# Nanobody substitutions against a Marinitoga response regulator

A binder at this site has to cover exposed hydrophobic side chains while accommodating the charged and polar groups around them. The target is a Marinitoga response regulator with a CheY-like receiver domain and an AraC-type DNA-binding domain, and the sequence here may cover only one domain. The binder is a 125-residue nanobody, numbered sequentially along its chain. All structures and binding outcomes here come from computation, not from experiment.

Target sequence: MPVTVLVVDDSKFDRIILKDMLENLGYMVVGEAENGKEAVKEYFKTMPDIVLMNLMMPVMNGIEAMTFILENDPSANIIVTSSSSEKKYVTEAIKNGAKDFLVIPIKEKKLIEAIENILSAK

Starting nanobody: QVQLVESGGGVVQPGRSLRLSCAASGSTDDIFFMGWYRQAPGKQRELVASIGAFGSYKNYADSVKGRFTISRDNSKNTMYLQMNSLKPEDTAVYYCYAYGFVSLGGGLTTLKKYWGQGTQVTVSS

Predicted starting complex, target first:
């Protein structure tokens, strides 16, 4: 059974790149979302093993979405992605329950490490 | 705005069943998440069960697992709680709740929680 991933990013270009990378690594992308509202809906529809969640998005940001998901499913495995590596954003994401934080553009090696660390801790 | 109306409460003997219903009306297109809380006299309100919009996600309190089943019929905007093998400890006011998406203006959205009025369930011999 392949590991299932939900990809959340308001950039269609970034989602295409991530999907291709994930699929080439043998992960299954089971859903996409372009904002926090859609992310919440897709999460509870598809129940993915991993969520890649962009932090700053229109309509509803990634922090609000992550907070709701984790309040209702504490087992959720959310990796936050962002173009900014400023410590305040990393700290906020981890404080709100993110399992890891990846800086865009995402390196294949970093993505594998983040996912495998989460899955091995199960 | 969203209005939630519960029905199906009553007085029953231990071991019997009841089915609660919660009908949502108003701006229901953005109702996403629904569930049940209950409050017994002198106790804090506690989560009983919750269900996502698509039925894939369901959650139950440990005290009701195996006895209660939550379901929803999106064509009727109605959620159900089938309560089997009722015990005196299940006596409480049962409240329906829902989360819906609400516009904040400027293209922004947040989640808002709505509550029903409650329906009494009494389990006594």
């Amino acid at each position: 059974m392949p590991v299932t991933v939900l990809v959340v990013d308001d950039s269609k270009f970034d989602r295409i790149i991530l999907k291709d990378m994930l699929e080439n690594l043998g992960y299954m992308v089971v859903g996409e979302a372009e904002n926090g509202k859609e992310a919440v809906k897709e999460y509870f529809k598809t129940m993915p093993d991993i969520v890649l969640m962009n932090l700053m998005m229109p309509v509803m940001n990634g922090i609000e979405a992550m907070t709701f998901i984790l309040e209702n499913d504490p087992s959720a495995n959310i990796i936050v992605t962002s173009s900014s590596s400023e410590k305040k954003y990393v700290t906020e994401a981890i404080k709100n329950g993110a399992k890891d934080f990846l800086v865009i553009p995402i390196k294949e090696k970093k993505l594998i490490e983040a996912i495998e660390n989460i899955l091995s801790a199960k | 705005q969203v209005q939630l109306v519960e029905s199906g409460g009553g007085v029953v003997q231990p071991g019997r069943s009841l089915r609660l219903s919660c009908a949502a009306s108003g701006s229901t297109d953005d109702i996403f998440f629904m569930g049940w809380y209950r409050q017994a006299p002198g106790k804090q309100r506690e989560l009983v069960a919750s269900i996502g919009a698509f039925g894939s996600y369901k959650n139950y309190a440990d005290s009701v697992k195996g006895r209660f089943t939550i379901s929803r019929d999106n064509s009727k905007n109605t959620m159900y709680l089938q309560m089997n093998s009722l015990k005196p400890e299940d006596t409480a006011v049962y409240y329906c709740y829902a989360y819906g998406f609400v516009s904040l203006g400027g293209g922004l959205t947040t989640l808002k929680k709505y509550w029903g009025q409650g329906t009494q369930v009494t389990v006594s011999s």

The target's helices present V40, F44 and F68 alongside K37, K41, K45, E64 and N72, while its loops contribute M47, V59, M60 and D73. Each mutant is built on and compared with the parent sequence, the best design up to that point.

## 1. Position 57

The first mutant changes Y to W at position 57 in CDR2. The tyrosine rests against target F44 and M47 and hydrogen-bonds to the backbone of N72.

The substitution is predicted to be neutral and is not kept. Tryptophan touches all three residues but lacks the hydrogen bond, and binder S56 loses its bond to the target K45 backbone. The larger ring may make up for these losses.

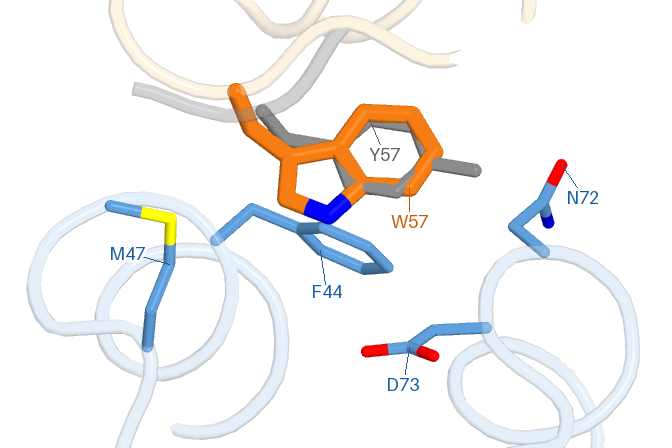
Y to W at position 57, with the old side chain in gray, the new one in orange, and target F44, M47, N72 and D73 in blue. Throughout, dashed lines are the polar contacts of just the one model drawn; the text follows the consensus of the predictions, so the two can differ.

## 2. Position 111

In CDR3, L becomes I at position 111, where leucine contacts target M60 and F68.

This is expected to help greatly, and the mutant becomes the parent sequence. Isoleucine keeps both contacts and adds a backbone hydrogen bond to target E64, while binder D30 loses its salt bridge with target K37. Branching closer to the backbone may seat the loop better against this hydrophobic patch.

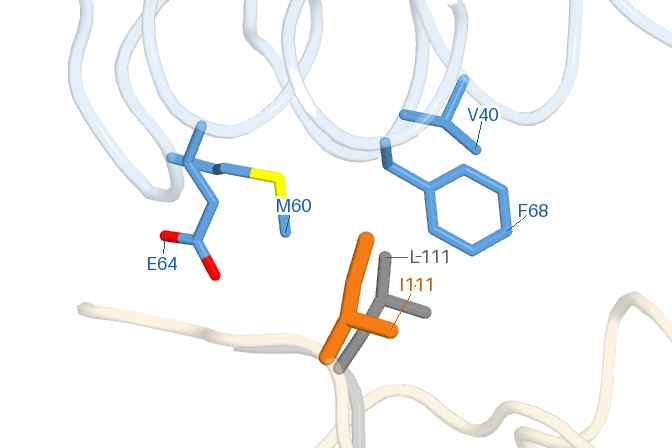
L to I at position 111, beside target V40, M60, E64 and F68.

## 3. Position 99

This mutant changes Y to D at position 99, a CDR3 residue lying against target F68.

The change is predicted to be deleterious, so tyrosine stays. Aspartate still reaches F68, but a small, charged group is probably a poor replacement for a ring beside a nonpolar surface.

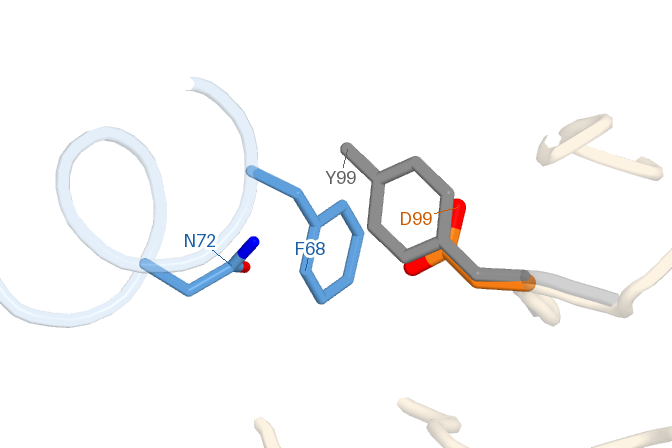
Y to D at position 99, near target F68 and N72.

## 4. Positions 32 and 57

Here F to V at position 32 in CDR1 accompanies Y to W at position 57. In the parent sequence, F32 touches target V40 and F68, and Y57 touches D73 in addition to its earlier partners.

The pair is expected to hurt badly and is dropped. V32 retains both contacts and binder I111 gains target V40, but W57 loses D73 and the N72 hydrogen bond. Those losses may matter, although neither substitution is tested alone on this parent sequence.

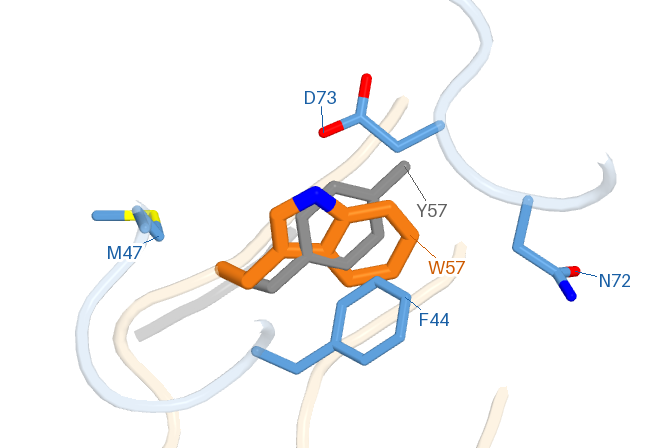
Y to W at position 57, among target F44, M47, N72 and D73.

## 5. Positions 57 and 99

The substitutions are Y to L at position 57 and Y to M at position 99, replacing the rings that meet target F44 and M47, and F68, respectively.

A large loss of binding is predicted, and neither is kept. The mutant cannot be placed reliably on the target, so its contacts are unknown. Hydrophobicity without a flat ring may be insufficient at one or both positions.

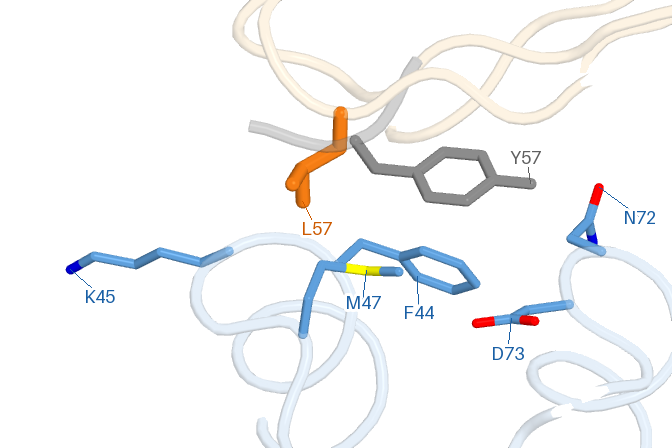
Y to L at position 57, with target F44, K45, M47, N72 and D73.

## 6. Positions 33 and 110

This mutant combines F to W at position 33 in CDR1 with T to K at position 110 in CDR3. F33 lies against target F44, F68 and N72, and T110 hydrogen-bonds to E64.

The combination is predicted to be strongly deleterious and is discarded. W33 keeps the same partners, K110 forms a salt bridge with E64, and binder F54 gains target K41. However, binder S56 loses its bond to K45, Y57 leaves D73, and L108 leaves V59. The extra bulk may push neighboring loops out of place.

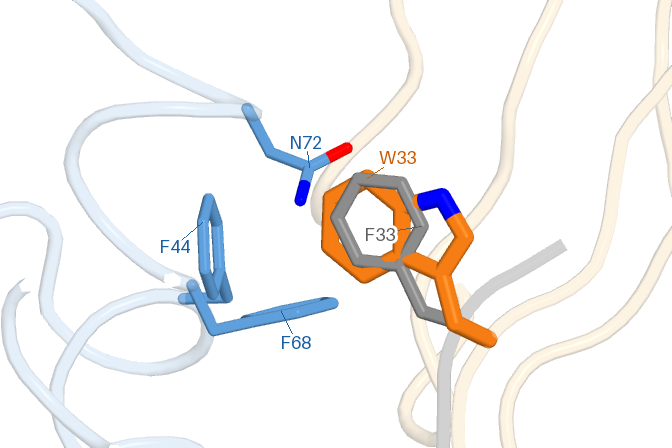
F to W at position 33, facing target F44, F68 and N72.

## 7. Position 54

In CDR2, F becomes Q at position 54, where the ring leans on target K45.

The predicted effect is neutral, and the parent sequence stands. Glutamine also touches K45, suggesting that this contact does not need an aromatic side chain.

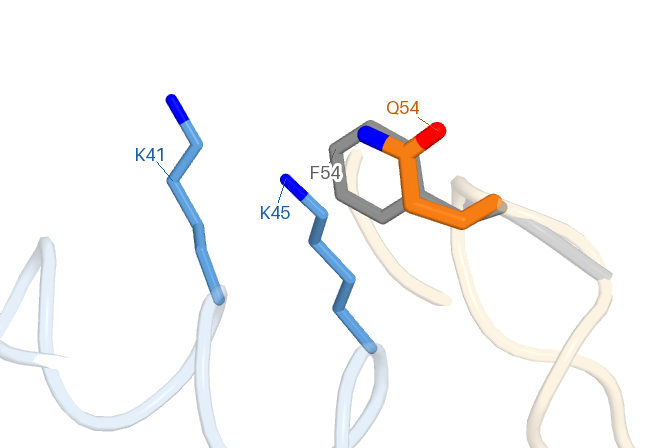
F to Q at position 54, next to target K41 and K45.

## 8. Position 57

Y changes to R at position 57, replacing the ring that contacts target F44, M47 and D73 and bonds to N72.

Arginine is expected to hurt severely and is not adopted. No dependable binding arrangement emerges. Although D73 offers an opposite charge, a flexible, charged chain probably covers F44 and M47 less well than a ring.

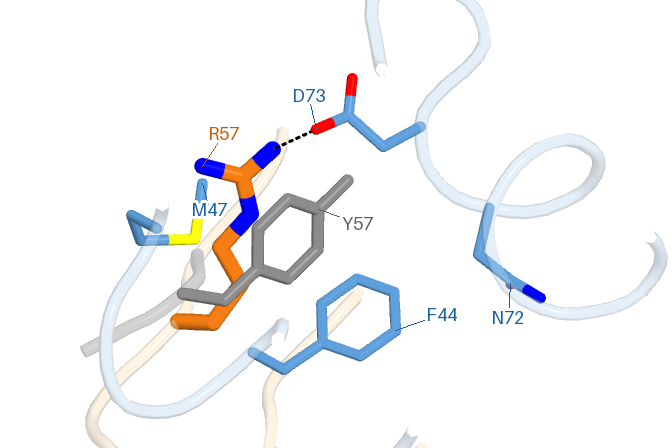
Y to R at position 57, with target F44, M47, N72 and D73.

## 9. Positions 57 and 101

This mutant pairs Y to I at position 57, opposite target F44 and M47, with F to R at position 101. F101, in CDR3, nestles among target K37, V40, K41 and M60.

The pair is predicted to be highly deleterious and is set aside, with its position on the target uncertain. Losing either ring could be responsible, and arginine would also bring positive charge near the lysines.

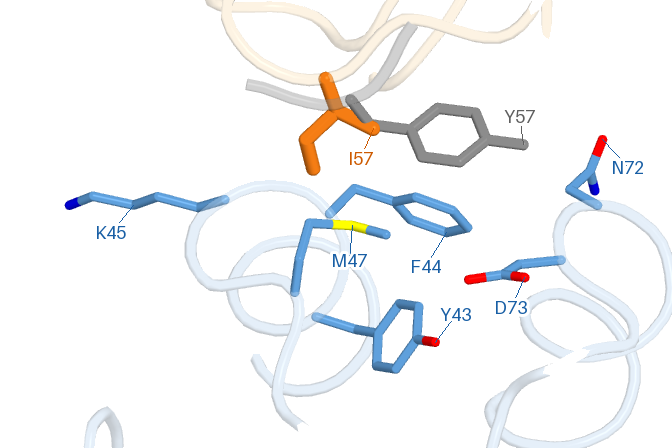
Y to I at position 57, laid onto the earlier design's pose, near target F44, M47, N72 and D73.

## 10. Positions 99 and 107

Y to Q at position 99 comes with G to E at position 107 in CDR3. Y99 contacts target F68, while G107 only grazes V59.

Together they are expected to hurt considerably, and both are dropped. The modelled complex is too uncertain to interpret. Glutamine may cover F68 poorly, or replacing glycine may restrict the loop.

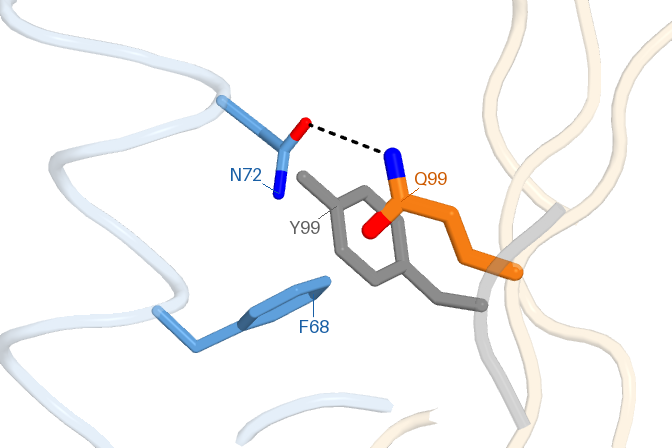
Y to Q at position 99, with target F68 and N72.

## 11. Positions 99, 101, 108 and 109

The CDR3 substitutions are Y to M at position 99, F to Y at 101, L to T at 108 and T to M at 109. Y99 meets target F68, and F101 meets K37, V40, K41 and M60. L108 touches V59, and T109 forms a backbone-to-backbone hydrogen bond with it.

Predicted binding falls sharply, so the parent sequence is unchanged. There is no trustworthy arrangement to inspect, and no single substitution can be blamed.

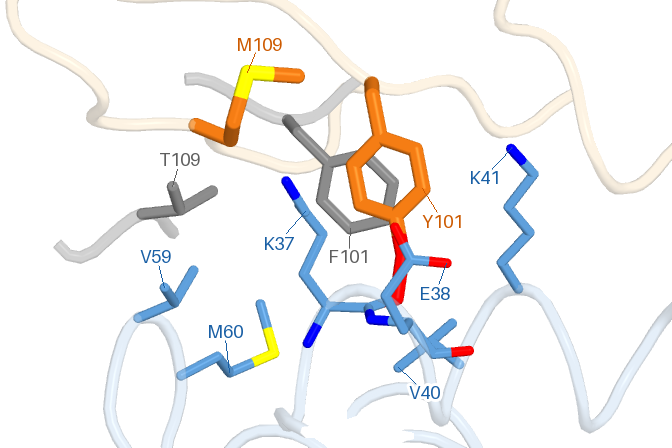
F to Y at position 101 and T to M at 109, near target K37, V40, K41, V59 and M60.

## 12. Positions 33, 56, 57 and 110

This mutant has F to L at position 33, S to N at 56, Y to N at 57 and T to N at 110. The old rings flank target F44, while S56 bonds to the K45 backbone and T110 to E64.

The set is predicted to be very deleterious and is rejected. Its placement on the target is unresolved. Removing both rings from F44 is one plausible cause.

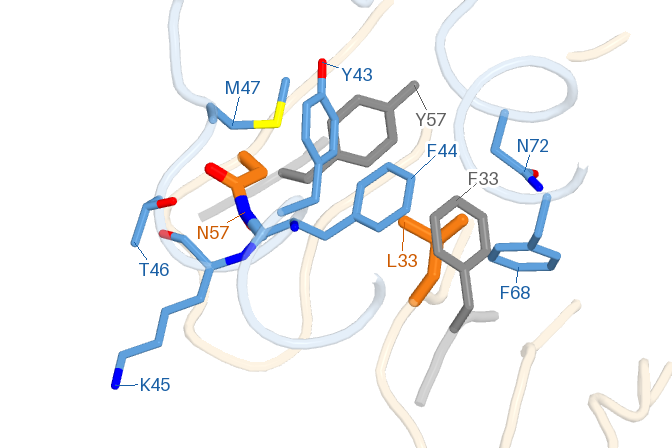
Y to N at position 57 and F to L at 33, around target F44, M47, F68 and N72.

## 13. Positions 57 and 109

Y to W at position 57 is now paired with T to V at position 109. Y57 contacts target F44, M47 and D73 and bonds to N72, while T109 bonds to V59 through its backbone.

This pair is expected to help and becomes the parent sequence. W57 keeps F44, M47 and D73 but not the N72 bond, and binder S56 gains a hydrogen bond to the target F44 backbone. V109 preserves its backbone bond and adds packing against V59. Exchanging a hydroxyl for a methyl plausibly suits that nonpolar neighbor, though valine is not tested alone.

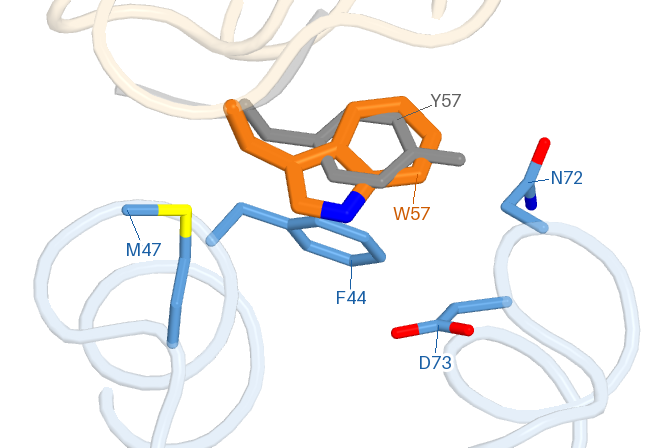
Y to W at position 57, beside target F44, M47, N72 and D73.

## 14. Positions 33 and 99

The substitutions are F to I at position 33, which touches target F44, F68 and N72, and Y to D at position 99, which touches F68.

They are predicted to be deleterious and are not carried forward. Both new residues keep those partners, but binder S56 loses its bond to F44 and W57 loses D73. Aspartate is the likelier cause, given its predicted cost alone in mutant 3.

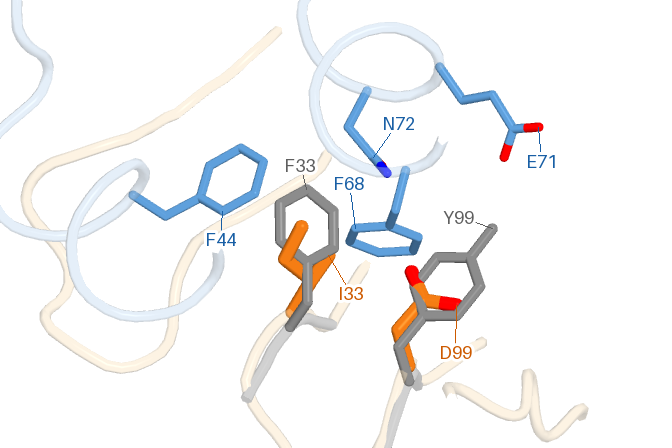
F to I at position 33 and Y to D at 99, with target F44, F68, E71 and N72.

## 15. Positions 57 and 108

Here W to F at position 57 joins L to P at position 108. W57 lies against target F44, M47 and D73, and L108 against V59.

The mutant is expected to hurt substantially and is discarded. F57 retains its partners, but P108 only brushes V59 and binder S56 loses its bond to F44. Proline may distort CDR3, or the smaller ring may fit less well.

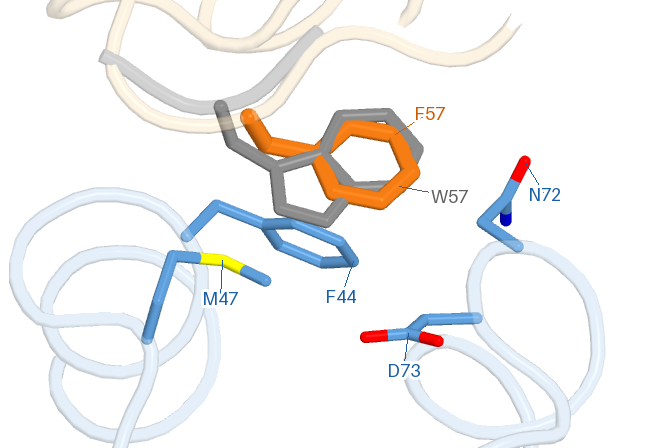
W to F at position 57, against target F44, M47 and D73.

## 16. Positions 32, 33, 52 and 108

This mutant carries F to V at position 32, F to I at 33, G to A at 52 and L to R at 108. F32 touches target V40 and F68, F33 touches F44, F68 and N72, and L108 touches V59. G52, in CDR2, has no consistent target contact.

The combination is predicted to be beneficial, and all four substitutions are kept. V32 and I33 retain their partners, A52 and R108 lightly touch F44 and V59 respectively, and binder V109 gains target K37. Binder F54 leaves K45, and S56 loses its bonds to the F44 and K45 backbones. The smaller CDR1 side chains may fit better together, since each appears without the other in a mutant predicted to hurt, but the contacts do not settle the cause.

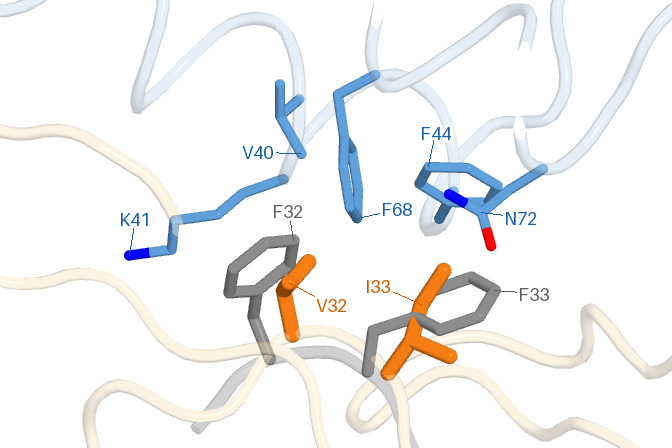
F to I at position 33 and F to V at 32, facing target V40, K41, F44, F68 and N72.

## What the predictions favor

Mutant 16 is the best design overall, with a confidently modelled interface and far better predicted binding than the start. It carries V32, I33, A52, W57, R108, V109 and I111.

Final nanobody: QVQLVESGGGVVQPGRSLRLSCAASGSTDDIVIMGWYRQAPGKQRELVASIAAFGSWKNYADSVKGRFTISRDNSKNTMYLQMNSLKPEDTAVYYCYAYGFVSLGGGRVTIKKYWGQGTQVTVSS

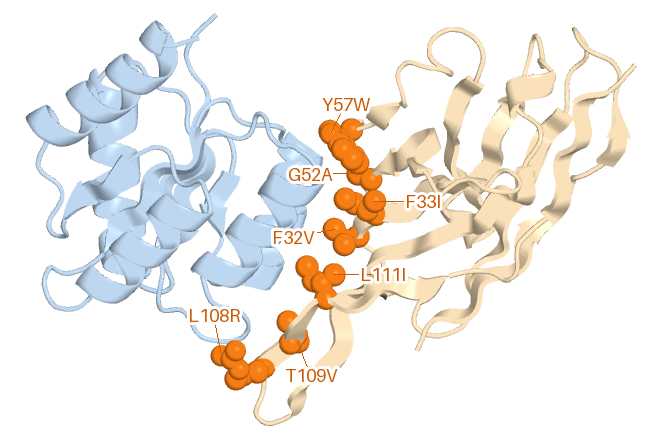
The final complex, with the target in pale blue, the binder in pale orange, and side chains that differ from the start as orange spheres.

The predictions favor a largely hydrophobic binder face. Position 57 suits tyrosine or tryptophan over target F44 and M47. Binder Y99 covers F68, and F101 sits among K37, V40, K41 and M60, although F101 is only replaced in combinations.

Compact, branched side chains fill the rest. Isoleucine at 111, against target M60 and F68, is the clearest single predicted gain. Binder V32 and I33 cover V40, F44 and F68 in the final combination, and V109 meets K37 and V59. The polar contacts that persist are the backbone bond from position 109 to V59 and the bond from T110 to E64. Contacts with target K45 and the D30 salt bridge appear dispensable.

The predictions argue against arginine at 57 and aspartate at 99, and more tentatively against other nonaromatic residues at 57, 99 and 101 or added bulk at 33 and 110. A new salt bridge is not enough to make a design better here.